User: The target is a DNA-binding protein from Alphaproteobacteria.

Target sequence: MLSEIIDTNELARRTGTGATTWAKRRMLGHPHTPPFVKLGRSVRYRWSDVEAWLESRQRNSTSEAA

Starting minibinder sequence: SEEERVEKLAKILIKMAVEIFKENPDFFKESEDGIVIVGFPEYGATIEVSIDKNGNYLLALSHKNYKVFARVDKDGNMELEVVELDQ

The two are predicted to dock like this:
Amino acid sequence: MLSEIIDTNELARRTGTGATTWAKRRMLGHPHTPPFVKLGRSVRYRWSDVEAWLESRQRNSTSEAA
Amino acid sequence: SEEERVEKLAKILIKMAVEIFKENPDFFKESEDGIVIVGFPEYGATIEVSIDKNGNYLLALSHKNYKVFARVDKDGNMELEVVELDQ
Repeated sequence: MLSEIIDTNELARRTGTGATTWAKRRMLGHPHTPPFVKLGRSVRYRWSDVEAWLESRQRNSTSEAA
Repeated sequence: SEEERVEKLAKILIKMAVEIFKENPDFFKESEDGIVIVGFPEYGATIEVSIDKNGNYLLALSHKNYKVFARVDKDGNMELEVVELDQ
């Protein structure tokens, strides 16, 4: 099954975090950035990789569930 | 050893990167110079990926003071070399 490829604007729409924030984190090498593919000046994300990354963050913040 | 840990991480990330390009072969046409960059910021790693005339993926992974050069053929066979940078 092929995974969906999205751009930074769509990442922002799906996550609720602004596109500028994602771009700044990526540019700075910030570890709180999902895996990405850079095609020259264009950036793409494989959504399944983003989902796995988001899932790992939720596990690390389980204290809120209590 | 640290070199063994880097090699293990590199094999995992390289396999993930190759899967992306198997699913999206046109990405190489969309790049400006035939080189696509895959970033794994959680792991502190980036991979420069290209494809040679025989269809082999050529990958250069950067992590800390290490470079890992790899070639992956169409059957998925991987050859790699881990190089520690002195600088």

All structures and binding outcomes here are computed predictions, not measurements.

What consequence does the binder substitution E19->P have for binding?

Advisor: Essentially none is predicted, so the starting design remains the baseline. Position 19, in the binder's first helix, only grazes target R46 as either glutamate or proline. Nearby, binder E23 loses its salt bridge to R46 while the backbone of binder M16 gains a hydrogen bond to it, changes that may offset each other.

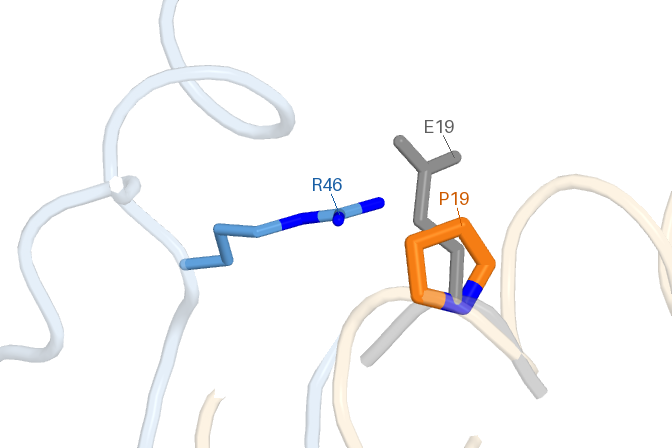
Binder E19->P beside target R46, with the old side chain gray, the new one orange and the target blue. Each close-up shows one of several predicted models, with close polar atoms joined by dashes; only those that persist from model to model count as bonds in the text.

User: Is E32->G a favourable change?

Advisor: Yes, it is predicted to be favourable and joins the baseline. The glutamate, in a binder loop, rests against target G40, whereas glycine makes no lasting contact. Elsewhere, binder E42 gains a salt bridge to target R57. A more flexible loop may let the binder settle into a better position.

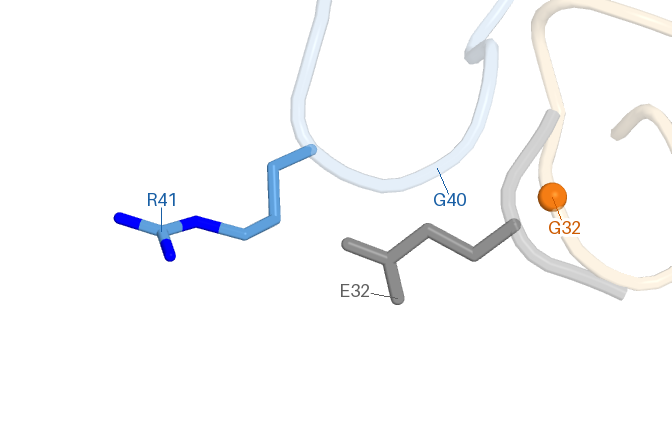
Binder E32->G with target G40 and R41.

User: What happens to binding if we go with E19->A/I37->P?

Advisor: Predicted binding gets much weaker, and the baseline stays. The variant cannot be placed reliably on the target. In the baseline, binder E19 only brushes target R46, but I37, in the binder's first strand, forms a backbone hydrogen bond with target K38. Proline lacks an amide hydrogen and disrupts strand pairing, making it the likelier cause, though this step does not isolate it.

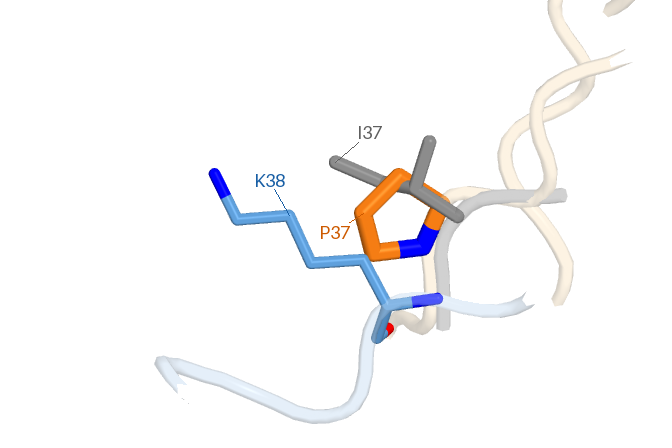
Binder I37->P with target K38, the variant overlaid on the baseline's pose.

User: What does E42->P do to binding?

Advisor: Modelled binding becomes much weaker, so E42 stays. This binder loop glutamate hydrogen-bonds to W53 and forms a salt bridge with R57, both in a target helix. Proline merely leans against W53, and losing the charge pairing probably accounts for much of the drop.

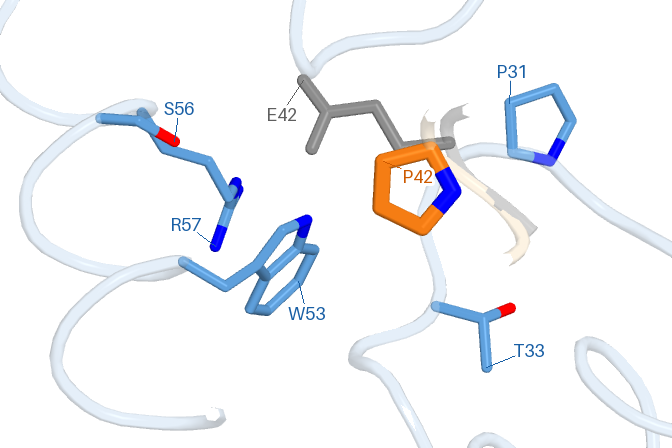
Binder E42->P with target residues including W53, S56 and R57.

User: Could you say whether E42->K is favourable?

Advisor: No, it is predicted to be strongly unfavourable and is dropped. Lysine hydrogen-bonds to target S56 but gives up the links to W53 and R57. It also brings a positive charge near that arginine, which suggests that being long and polar is not enough here and that the sign of the charge matters.

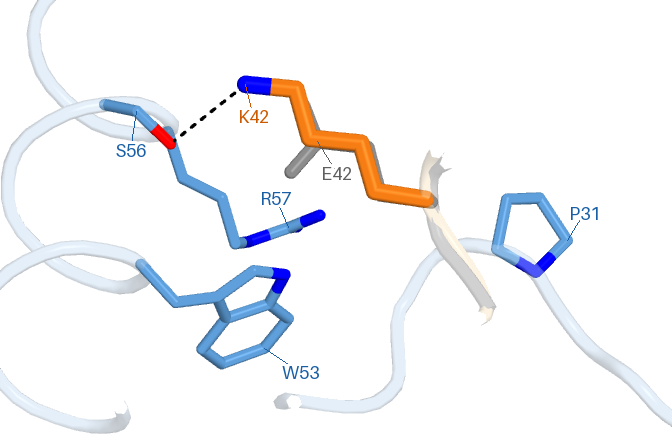
Binder E42->K with target P31, W53, S56 and R57.

User: What happens with F40->Y?

Advisor: Predicted binding improves, and Y40 joins G32 in the baseline. Both rings sit on the binder's first strand and lie against target P35, a common pairing of aromatic ring and proline. The added hydroxyl has no evident target partner, so the contacts do not explain the gain.

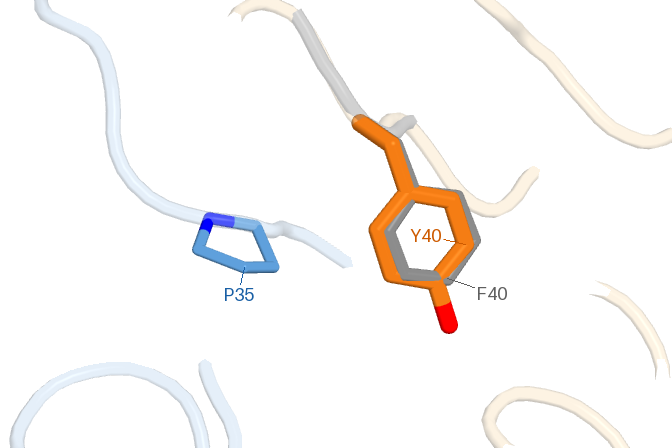
Binder F40->Y with target P35.

User: What consequence does P41->W have?

Advisor: Binding is predicted to become much weaker, so P41 is kept. The proline sits in the loop just after the binder's first strand, nestled against target T33 and F36. With tryptophan, no trustworthy bound arrangement emerges. Its large, rigid rings may not fit this space.

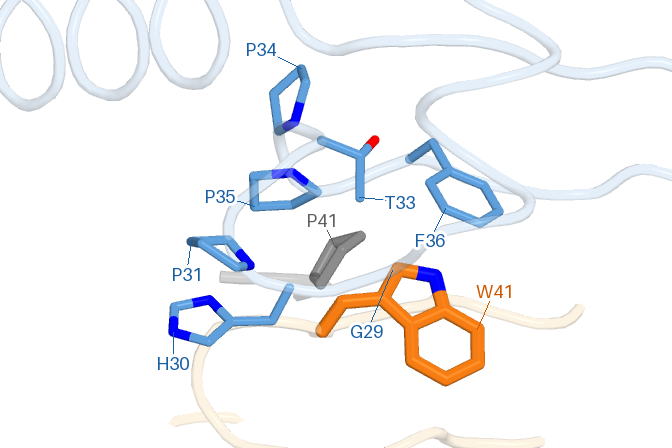
Binder P41->W with target residues including T33, P34, P35 and F36.

User: Is F27->H a favourable substitution?

Advisor: No, the prediction is strongly unfavourable, and the baseline holds. F27, in the binder's second helix, covers a hydrophobic patch of target I5, V37 and L39. The smaller, more polar histidine reaches only L39. New contacts from binder S31 to target L39 and from binder I37 to target K38 apparently cannot make up for that.

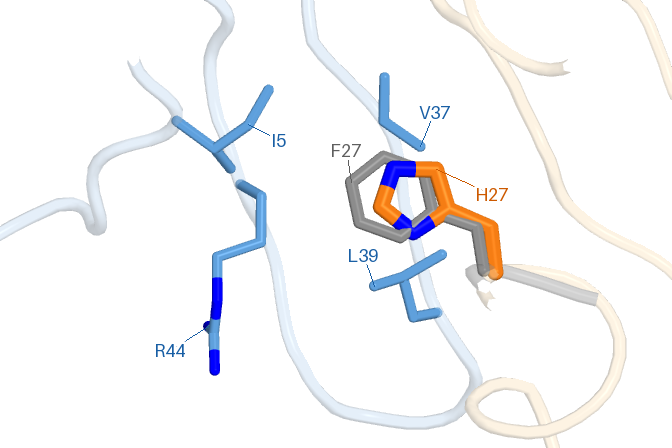
Binder F27->H with target I5, V37, L39 and R44.

User: What happens if we go with H63->K/D86->P?

Advisor: Computed binding improves, and both substitutions enter the baseline. Position 63 is in the binder's third strand and 86 is in a loop near its C-terminus. Neither holds a contact with the target before or after, so the contacts leave the gain unexplained, and neither substitution can be credited alone.

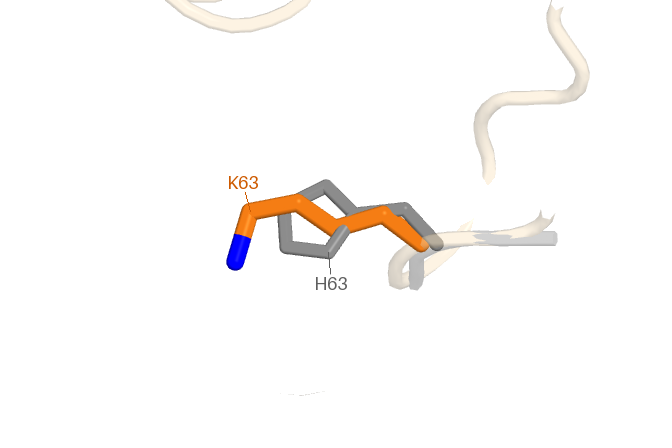
Binder H63->K, with no target residue near enough to draw.

User: How does P41->M affect binding?

Advisor: Predicted binding is about unchanged, and the baseline keeps proline. Methionine still meets target T33 but trades F36 for G29. Binder I20, F21 and S31 also gain contacts with target R46, V37 and L39, respectively. A flexible side chain may find room where tryptophan cannot.

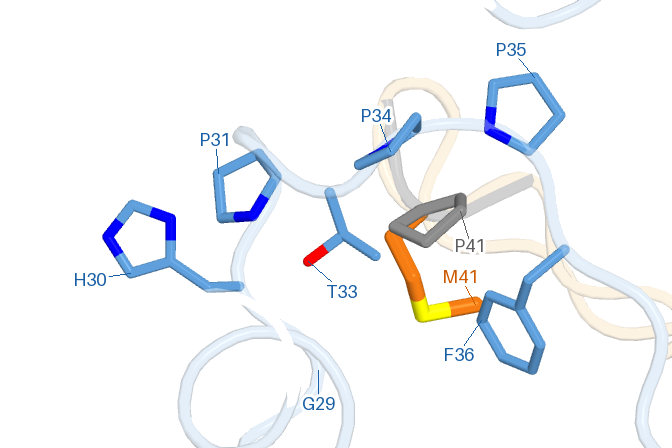
Binder P41->M with target residues including G29, T33 and F36.

User: Would N24->W/P41->V be favourable?

Advisor: No, it is predicted to be very unfavourable, and neither is kept. In the baseline, binder loop residue N24 touches target I5, and binder P41 touches target T33 and F36. The variant has no dependable placement to compare. Tryptophan's bulk or valine's branching near the backbone could be responsible, but this step cannot separate them.

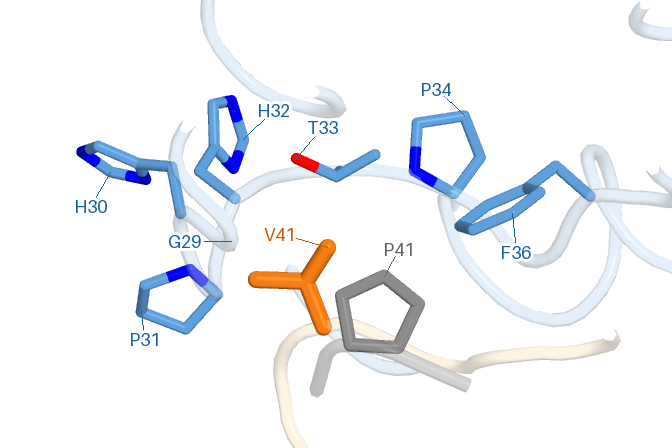
Binder P41->V, overlaid on the baseline's pose, with target residues including T33 and F36.

User: What happens to binding with L80->M?

Advisor: Nothing much in the prediction, so L80 stays. Neither side chain engages the target from this spot in the binder's fifth strand, and exchanging similarly sized hydrophobic residues probably disturbs the fold little.

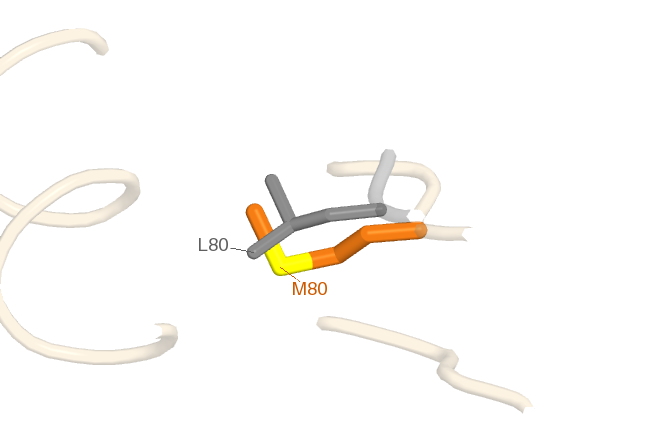
Binder L80->M, with no target residue within drawing range.

User: What consequence does E23->I have?

Advisor: Modelled binding becomes much weaker, so E23 is retained. From the binder's first helix, glutamate lies against target L2 and forms a salt bridge with target R46. Isoleucine loses both and touches target S3 instead. Since E19->P loses the same bridge at little predicted cost, the damage may come from losing the L2 contact and the charge together.

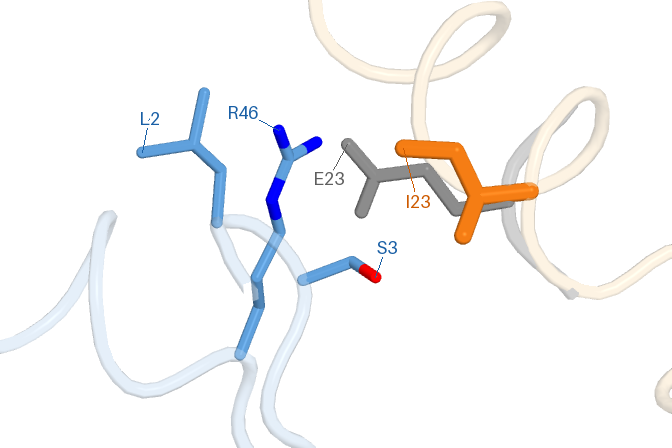
Binder E23->I with target L2, S3 and R46.

User: Is I20->M favourable for binding?

Advisor: No, it is predicted to be unfavourable, and the baseline stands. Isoleucine, in the binder's first helix, sits against target V37. Methionine keeps that contact and extends to target R46, while binder S31 picks up target L39. Added contacts need not mean a better fit: the more rigid isoleucine may simply suit this spot.

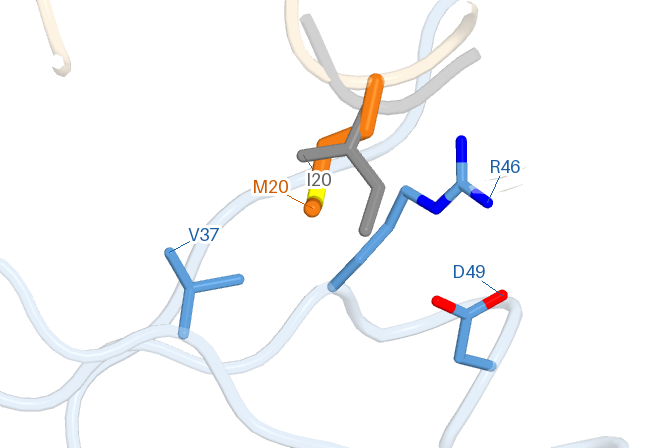
Binder I20->M with target V37, R46 and D49.

User: What happens if we go with E42->I?

Advisor: Predicted binding gets much weaker, so glutamate stays again. Isoleucine cannot form the salt bridge to target R57, and the binder's position on the target becomes uncertain. Together with proline and lysine, this points to a need for negative charge here.

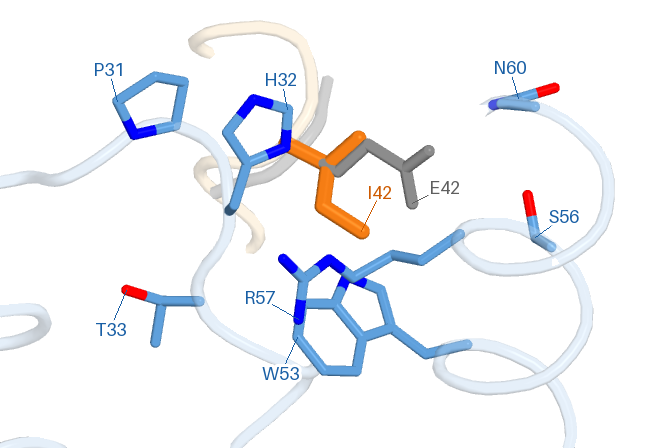
Binder E42->I with target residues including W53, S56 and R57.

User: What effect does F21->L/K53->E have?

Advisor: Almost none is predicted, and the baseline is unchanged. Binder positions 21, in the first helix, and 53, in a loop, have no persistent target contact in either version. Binder I20 gains a contact with target R46, and binder S31 with target L39, without evident benefit.

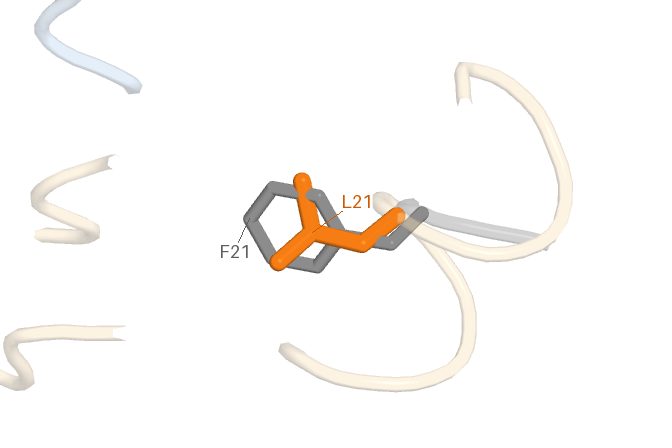
Binder F21->L, with no target residue close enough to show.

User: Could you say whether F27->L/I35->K is favourable?

Advisor: No, the pair is predicted to be unfavourable and is set aside. Leucine keeps target L39 but loses I5 and V37, while binder loop position 35 has no stable target contact either way. Binder E23 trades its contact with target L2 for a hydrogen bond to S3, and binder E42 loses its bridge to target R57. Poorer coverage of the hydrophobic patch is a plausible cause, though the lysine may contribute.

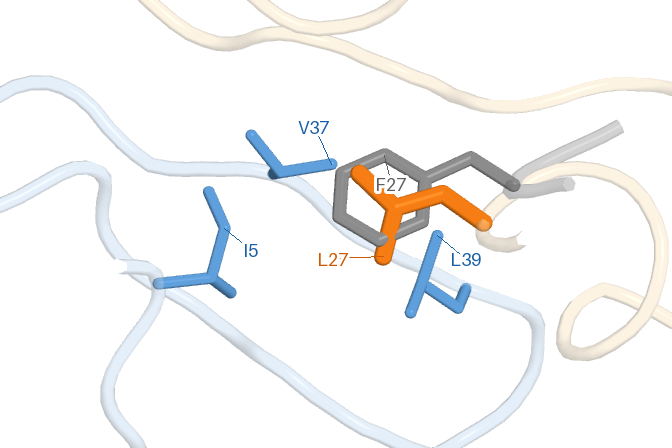
Binder F27->L with target I5, V37 and L39.

User: What happens to binding with F27->Y?

Advisor: It gets much weaker in the prediction, so F27 remains. Tyrosine still meets target V37 and L39, but both it and binder N24 lose touch with target I5. The hydroxyl may be too bulky or polar for this patch. Every replacement tried at position 27 loses I5, suggesting that this contact matters.

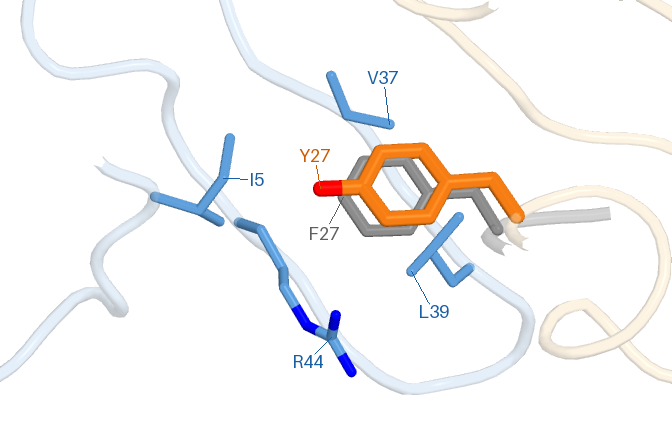
Binder F27->Y with target I5, V37, L39 and R44.

User: What consequence does E30->W/I37->D have?

Advisor: Predicted binding becomes much weaker, and neither is carried forward. Position 30, in the binder's second helix, still rests on target L39, and binder D37 keeps the backbone hydrogen bond with target K38. Binder E23 even gains a hydrogen bond to target S3, so the contacts do not explain the loss. Aspartate is generally a poor strand former and tryptophan is bulky, so either could be at fault.

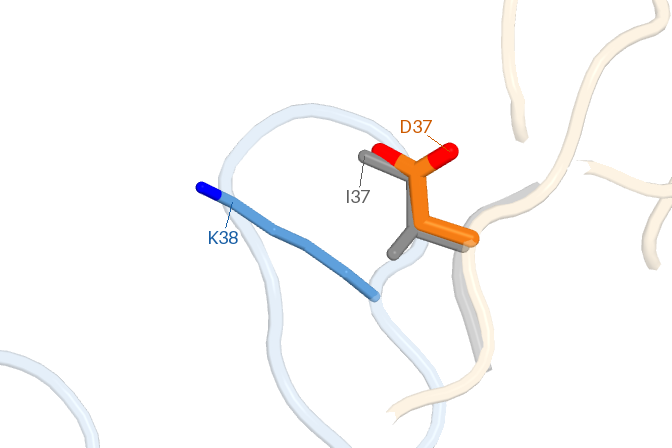
Binder I37->D with target K38.

User: Which design is best overall?

Advisor: The one carrying E32->G/F40->Y/H63->K/D86->P. Its predicted binding is far better than the starting design's, and its interface is modelled with confidence.

Final sequence: SEEERVEKLAKILIKMAVEIFKENPDFFKESGDGIVIVGYPEYGATIEVSIDKNGNYLLALSKKNYKVFARVDKDGNMELEVVELPQ

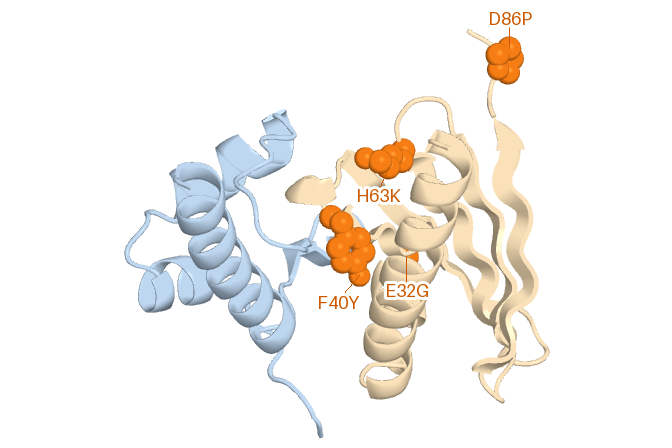
The whole final complex, with the target pale blue, the binder pale orange and the side chains that differ from the start as orange spheres.

User: What does this target want from a binder?

Advisor: The predictions favour a binder strand that pairs with the target's strand, through backbone hydrogen bonds from binder I37 and G39 to target K38 and F36. Beside it, they favour phenylalanine at binder position 27 to span target I5, V37 and L39, and isoleucine over methionine at 20. Binder N24, E30 and V36 also touch this patch.

On either side, they favour glutamates facing arginines: binder E23 at target R46 and L2, and binder E42 at target R57. Tyrosine is preferred to phenylalanine at binder position 40, against target P35, and proline or methionine suits 41. Glycine at binder position 32 and the K63/P86 pair are also favoured, despite making no lasting target contact.

The predictions argue against giving up either of those glutamates, putting histidine or tyrosine at 27, or placing tryptophan at 41. Proline or aspartate at 37, leucine at 27, valine at 41, lysine at 35 and tryptophan at 24 or 30 also warrant caution, although each appears only alongside another substitution.